Antibody Fv mutations against a DUF3006 domain-containing protein

The target was a DUF3006 domain-containing protein from Clostridia.

Target sequence: MICIVDRIEETTAVCQREDRSVFTLPLSCLPQGVKEGDVLREENGVFKTDPDETSERRKRIRQKMKNLFSLAPVFLS

Starting Fv, with heavy chain (HC) and light chain (LC) each numbered sequentially: VH: EVQLQQSGAELVKPGASVKLSCTASGFTYTDIYVHWVKQRPEQGLEWIGRIRLENGGTKYDPKFQGKATITADTSSNSAYLQLSSLTSEDTAVYYCSRIDRYDAFEYWGQGTLVTVSA VL: DIQMTQSPSSLSASLGGKVTITCKASQDILKTLAWYQHKPGKGPRLLIHYASMLQPGIPSRFSGSGSGRDYSFSISNLEPEDIATYYCLQTLNLRTFGGGTKLEIK

Predicted complex (target, then binder):
Amino acid sequence: MICIVDRIEETTAVCQREDRSVFTLPLSCLPQGVKEGDVLREENGVFKTDPDETSERRKRIRQKMKNLFSLAPVFLS
Amino acid sequence: EVQLQQSGAELVKPGASVKLSCTASGFTYTDIYVHWVKQRPEQGLEWIGRIRLENGGTKYDPKFQGKATITADTSSNSAYLQLSSLTSEDTAVYYCSRIDRYDAFEYWGQGTLVTVSA
Amino acid sequence: DIQMTQSPSSLSASLGGKVTITCKASQDILKTLAWYQHKPGKGPRLLIHYASMLQPGIPSRFSGSGSGRDYSFSISNLEPEDIATYYCLQTLNLRTFGGGTKLEIK
């Protein structure tokens, strides 16, 4: 099973599955250093980061942002 | 061992302000959240708000916005709760708790009694 | 905001017995629920987090379960030290305590 860390609230990761359903995981059950936007892979109840899938997801997000800014660039401080 | 020491009991008049402190001993800062909780016998426990020590970011229960201000001083390993415009409804014991983001440990202070009396 | 309804507000039970306390959330809280013990003159004591995970050093006679909106907490083999007020706490969005359950041993 694959999911994405949507946000981290203090000690809890709020995660979204491929079907967009939401669940939570205690950070104590995850590898150290998990961040928002990371992709997690679950096998036999164990969650691990998936660097390759995380990188692919980040590439898709960067391309989407380029498309938005090519229409109306915004400069924020 | 980590311990949280809270400031002493306060007896204050209506309309005044008070500032309570919560100081950690036994380790240095990590990525930590400090929470404040109000306890009145008839009302039970109420969460007031919290501060993230890394960036000073705060969140409050809507009931306490305008009443409570939470701050921290990382150099003294302390967090503070300021209560303004005190009324008899503010008479309570106030607890602080400290939560490390990456372990299961949660630490609590001993509580500070605030009494608001004319 | 998320509301928590805790039942009952008070309990009386015999030594060695078992009690169960419930909390119902106004929405799915995804197991982000903790149970606390509070005794006068002391700070609250975390017993259970994430609905069912027992804190280190807490006796196994304390247990918790639930999902979605519905959660329960039990103490078996009641001992005199268990006299306290017990609270649930949701932590999904902000924090909301239940109203508390005052436990007495008869």

All structures and binding outcomes here were computed predictions, and none was checked by experiment.

The first design had tryptophan in place of LC Tyr50, a CDR-L2 residue that lay against target Thr24 and Pro26 and hydrogen-bonded to both the side chain and backbone of Thr24. It behaved as an improved binder in the prediction and became the reference, the best design so far and the base for further mutations. Tryptophan kept all these contacts except the backbone bond. Its broader ring may have covered this target strand well enough to outweigh that loss.

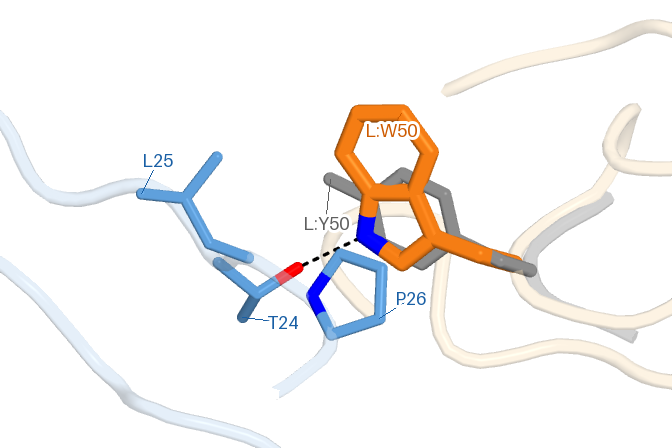
Tryptophan (orange) in place of LC Tyr50 (gray), with target Thr24, Leu25 and Pro26 (blue). Throughout, dashed lines are the polar contacts of just the one model drawn; some don't hold up in repeat predictions, and the text doesn't count them.

Next came asparagine in place of LC Leu30 and tyrosine in place of LC Trp50. Leu30, in CDR-L1, had touched target Thr24 and bonded to it through its own backbone, while Trp50 had covered target Thr24 and Pro26. Following these mutations, the Fv was predicted to bind far more weakly. No reliable pose emerged, so reduced nonpolar cover of the strand was only a possible cause.

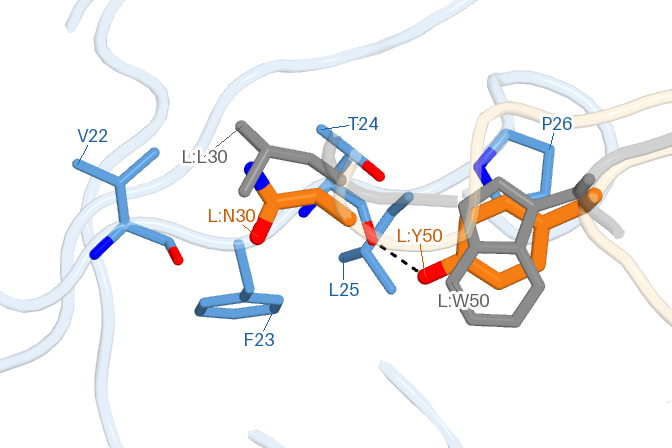
Asparagine in place of LC Leu30 and tyrosine in place of LC Trp50, with target Val22 through Pro26.

In CDR-H3, leucine was tried in place of HC Arg101 and phenylalanine in place of HC Tyr102. Both old residues had rested on target Leu27, and the arginine had hydrogen-bonded to the backbone of target Glu10. With this pair, the Fv was expected to bind much less tightly. It could not be placed with confidence. A leucine side chain cannot supply that hydrogen bond, but either mutation could have contributed.

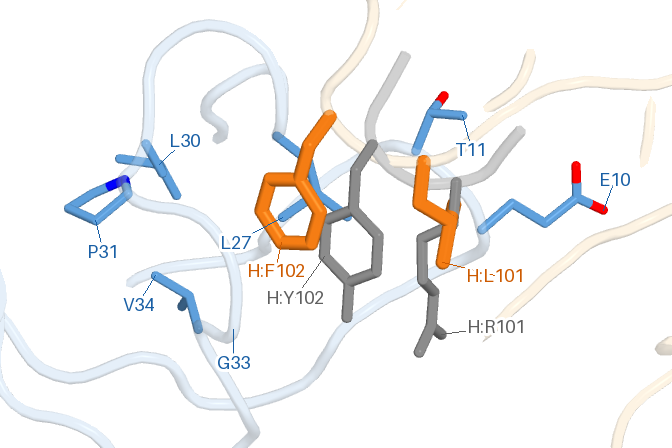
Leucine in place of HC Arg101 and phenylalanine in place of HC Tyr102, near target Glu10, Thr11 and Leu27.

Tryptophan in place of HC Tyr102 was evaluated with valine in place of LC Leu92. The tyrosine had contacted target Leu27, and the CDR-L3 leucine had grazed target Glu9. This design was predicted to bind more weakly than the reference. Tryptophan reached beyond target Leu27 to Gln32, Gly33 and Val34, valine made no lasting contact, and the LC contacts around target Thr24 shifted. The wider footprint did not explain the decline.

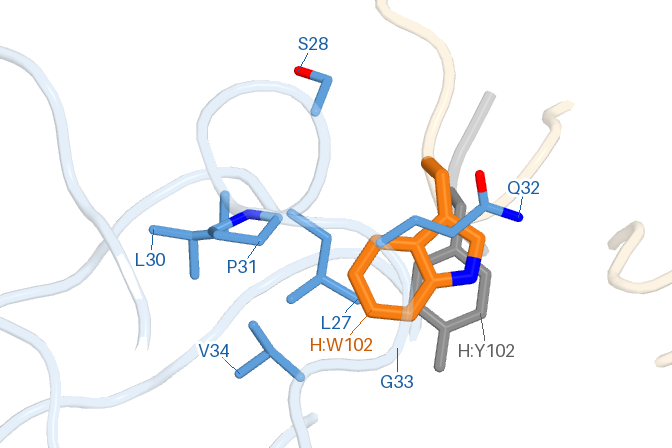
Tryptophan in place of HC Tyr102, near target Leu27, Gln32, Gly33 and Val34.

Another design carried only tyrosine in place of LC Leu30, whose side chain and backbone had both met target Thr24. The computed outcome was a less stable complex. The backbone bond survived, but the ring lay on target Val22 instead of Thr24, and LC Met53 picked up target Pro26. In this setting, losing the packing on target Thr24 may have cost more than the new contacts returned.

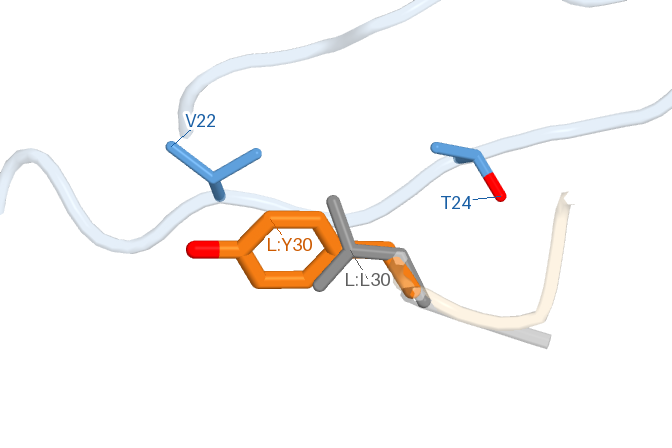
Tyrosine in place of LC Leu30, with target Val22 and Thr24.

Glycine in place of HC Arg101 was paired with tyrosine in place of LC Trp50. The arginine had engaged target Glu10 and Leu27, and the tryptophan target Thr24 and Pro26. The Fv carrying both fell far short of the reference in predicted binding, and its position on the target was uncertain. Glycine removed a contacting side chain and may have loosened CDR-H3, while tyrosine undid the earlier gain.

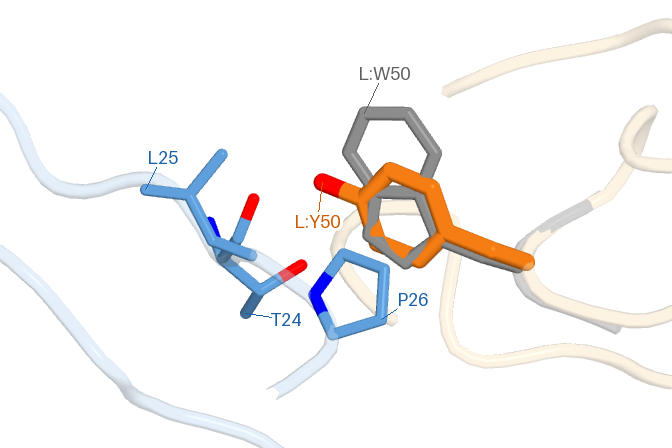
Tyrosine in place of LC Trp50, overlaid on the reference pose, with target Thr24, Leu25 and Pro26.

The next design had histidine in place of HC Tyr102 and serine in place of LC Leu30, which had leaned on target Leu27 and Thr24, respectively. It was modelled as a severely compromised binder, with no dependable pose. Smaller, more polar side chains may have weakened the packing at both sites, though their effects could not be separated.

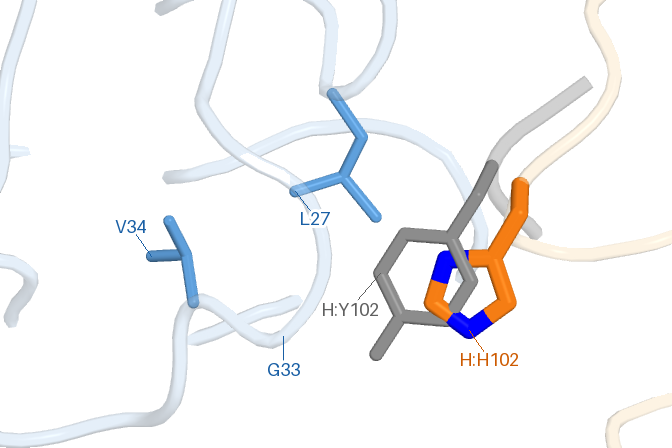
Histidine in place of HC Tyr102, with target Leu27, Gly33 and Val34.

Alanine was then tried alone in place of HC Arg101, the partner of the target Glu10 backbone and Leu27. After this mutation, predicted binding was weaker. Alanine only brushed target Glu10, Thr11 and Leu27, and the hydrogen bond was gone. The site seemed to reward arginine's reach and its ability to donate a hydrogen bond to the target loop.

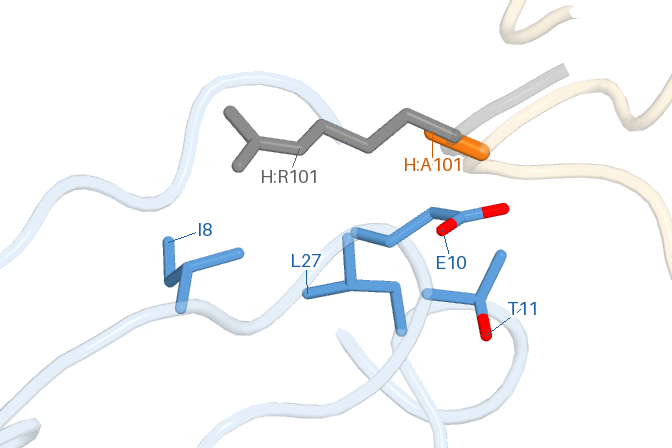
Alanine in place of HC Arg101, with target Ile8, Glu10, Thr11 and Leu27.

Leucine in place of HC Ile99 was combined with lysine in place of HC Tyr102, both in CDR-H3. The isoleucine had scarcely reached target Glu10 and Thr11, while the tyrosine had sat against target Leu27. With these mutations, the Fv was expected to bind more tightly, and it became the reference. Leucine now packed against target Glu10 and Thr11, lysine merely skimmed target Ser28, and LC Met53 gained target Pro26. Leucine's different branching may have fitted the loop better, although neither mutation was tested alone.

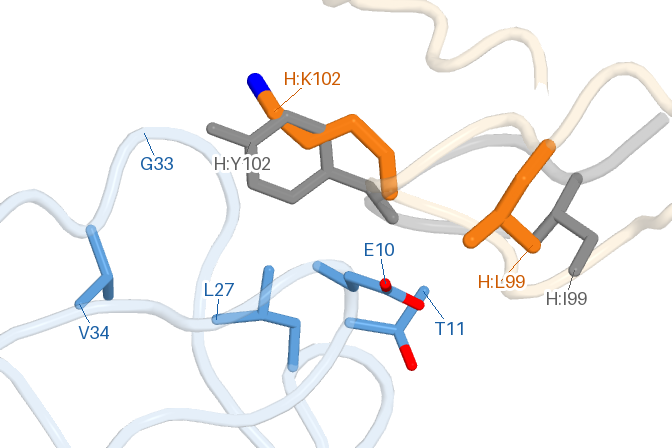
Leucine in place of HC Ile99 and lysine in place of HC Tyr102, near target Glu10, Thr11 and Leu27.

Arginine in place of HC Phe105 was evaluated alongside tyrosine in place of LC Leu30. The CDR-H3 phenylalanine had no persistent target contact, and the leucine in this reference touched target Val22 and Thr24. The design was predicted to bind more strongly and took over as the reference. Tyrosine kept both contacts and the backbone bond, LC Thr91 gained target Glu10, and arginine made no stable contact. Tyrosine alone had been unfavorable earlier, when it lost the packing on target Thr24, so the CDR-H3 mutations may have changed how the Fv sat. The contacts did not establish which mutation helped.

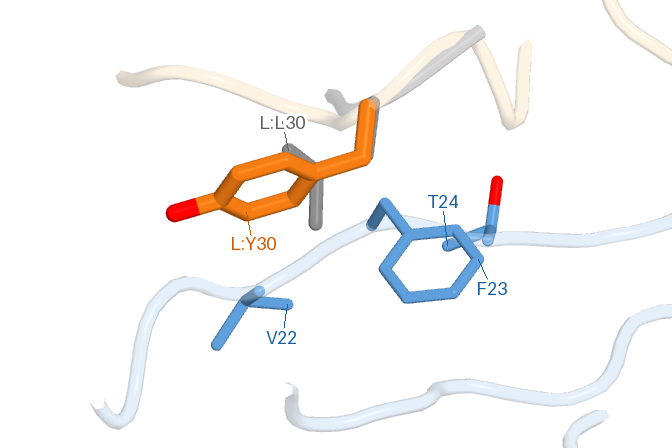
Tyrosine in place of LC Leu30, with target Val22, Phe23 and Thr24.

Next was leucine in place of LC Trp50, which by now spanned target Thr24, Leu25 and Pro26 and hydrogen-bonded to Thr24. The predicted outcome was a greatly destabilized complex. Leucine reached only target Pro26. LC Tyr30 also lost its packing on target Thr24, and LC Thr32 lost target Thr12. A broad ring with a hydrogen-bond donor appeared to hold the strand and help seat neighboring LC residues.

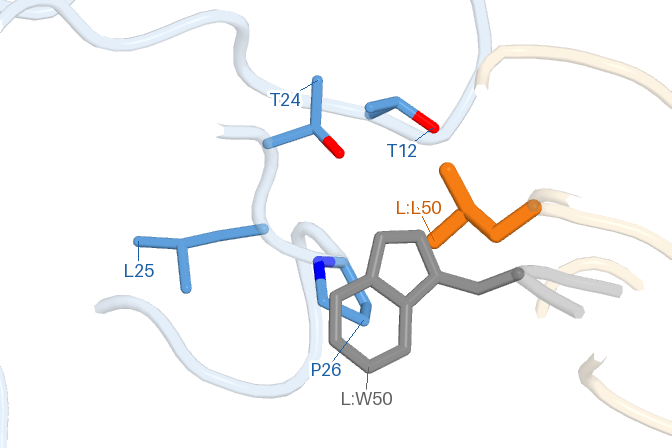
Leucine in place of LC Trp50, with target Thr12, Thr24, Leu25 and Pro26.

Tryptophan in place of HC Tyr33 came with asparagine in place of LC His49. The CDR-H1 tyrosine had pressed on target Glu10, and the framework histidine had lightly touched target Thr11. This Fv underperformed the reference in predicted binding by a wide margin. The new tryptophan covered target Glu9 and Glu10, and HC Arg101 gained target Thr11. However, LC Trp50 traded target Thr24 for Thr11 and Thr12, and LC Thr32 lost target Thr12. Disturbing the hold on the strand was a plausible cause.

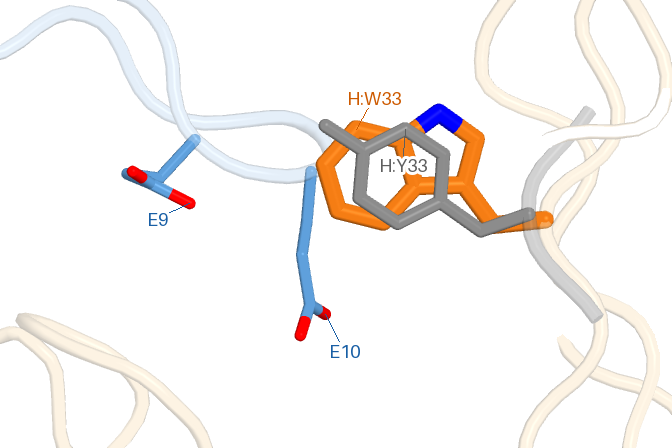
Tryptophan in place of HC Tyr33, with target Glu9 and Glu10.

A further design had asparagine in place of LC Tyr30 and tyrosine in place of LC Trp50, whose rings had together covered target Val22, Thr24, Leu25 and Pro26. It behaved as a compromised binder in the prediction. Asparagine kept target Thr24 but lost Val22, and LC Leu92 lost its backbone bond to target Arg7. The new tyrosine added target Thr12 and a bond to the Thr24 backbone, apparently too little to compensate.

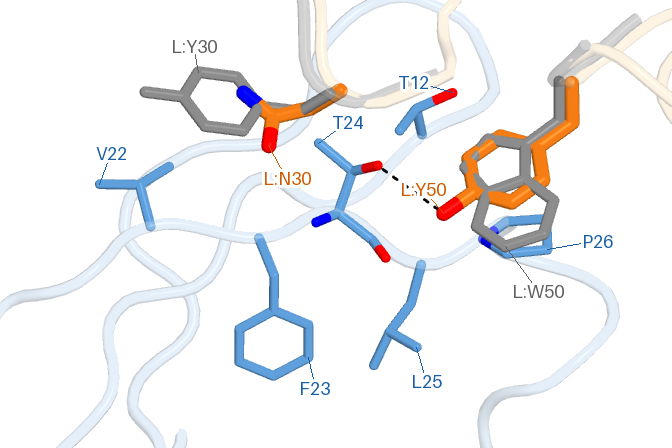
Asparagine in place of LC Tyr30 and tyrosine in place of LC Trp50, with target Thr12 and Val22 through Pro26.

Aspartate in place of LC Trp50 was joined by histidine in place of LC Asn93. The tryptophan had lain along target Thr24 to Pro26, and the CDR-L3 asparagine against target Ser77. Following these mutations, computed binding was far weaker, and no trustworthy pose was found. A short, charged side chain probably suited the partly nonpolar strand poorly, though histidine's share was unknown.

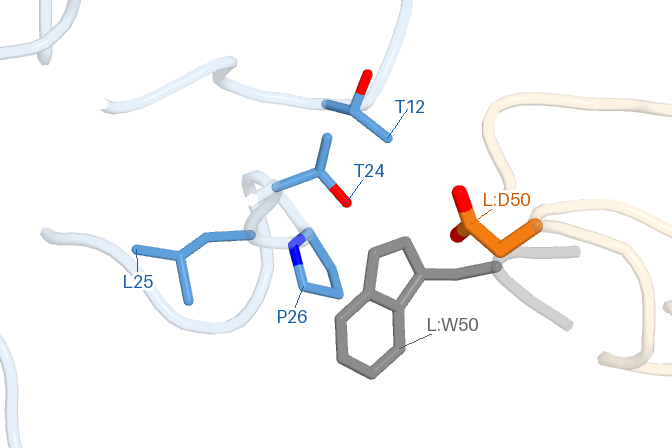
Aspartate in place of LC Trp50, with target Thr12, Thr24, Leu25 and Pro26.

Phenylalanine was tried in place of LC Leu92, whose backbone had hydrogen-bonded to target Arg7. With this mutation, the Fv was expected to bind about as tightly, and the reference was retained. The bond persisted, presumably because it did not involve the binder's side chain. The ring added contact with target Val14, without evident benefit.

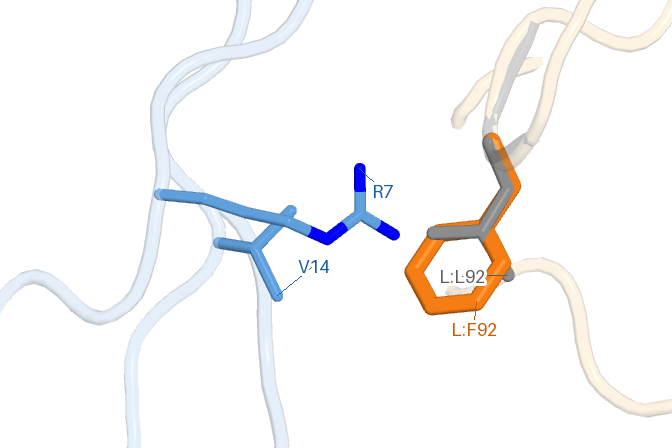
Phenylalanine in place of LC Leu92, with target Arg7 and Val14.

Tyrosine in place of HC Lys59 was evaluated with tyrosine in place of LC Thr32. The CDR-H2 lysine had only glanced off target Glu9, whereas the CDR-L1 threonine had nestled against target Thr12 and Thr24. This design was predicted to bind far more weakly than the reference, and its placement was unresolved. A bulky ring at LC position 32 may have crowded the interface, but that mutation was not isolated.

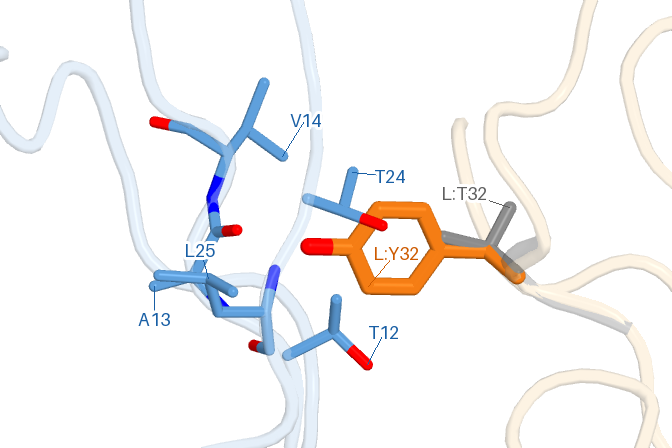
Tyrosine in place of LC Thr32, overlaid on the reference pose, near target Thr12, Val14 and Thr24.

The best design overall carried HC Leu99, Lys102 and Arg105 with LC Tyr30 and Trp50. It had a confidently modelled interface and was predicted to bind far better than the starting Fv.

Final sequence: VH: EVQLQQSGAELVKPGASVKLSCTASGFTYTDIYVHWVKQRPEQGLEWIGRIRLENGGTKYDPKFQGKATITADTSSNSAYLQLSSLTSEDTAVYYCSRLDRKDAREYWGQGTLVTVSA VL: DIQMTQSPSSLSASLGGKVTITCKASQDIYKTLAWYQHKPGKGPRLLIHWASMLQPGIPSRFSGSGSGRDYSFSISNLEPEDIATYYCLQTLNLRTFGGGTKLEIK

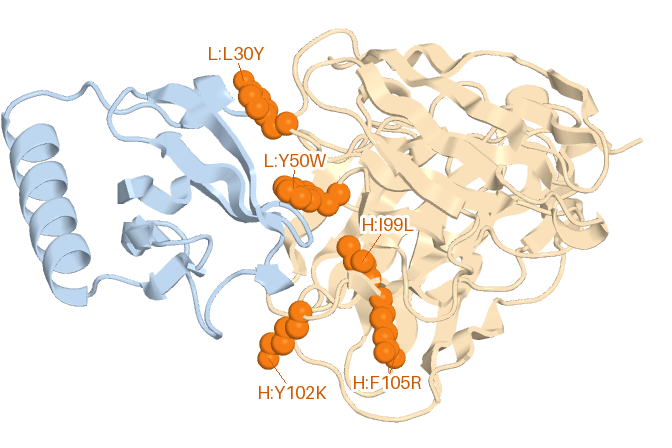
The final complex, with the target pale blue, the Fv pale orange and side chains that differ from the start as orange spheres.

The predictions favored a binder that held two patches together. On the target strand from Val22 to Pro26, they preferred a large, hydrogen-bonding aromatic at LC position 50, with tryptophan ahead of tyrosine and far ahead of leucine. A small LC Thr32 and a nonpolar LC Met53 added packing. LC position 30 did best with a side chain that covered target Val22 and Thr24, which tyrosine managed only alongside the CDR-H3 mutations.

Around target Glu10 and Thr11, the predictions favored a long hydrogen-bond donor at HC Arg101. The best design also had a salt bridge from LC Arg95 to target Glu10, with packing on this loop from HC Tyr33, Leu99 and Ala104 and LC Thr91. Nearby, LC position 92 bonded to target Arg7 through its backbone and accepted leucine or phenylalanine.

The predictions argued against shrinking LC Trp50 or HC Arg101. Less certainly, because the mutations came in pairs, they also disfavored small polar residues at LC position 30 and added bulk at LC Thr32, HC Tyr33 or HC position 102.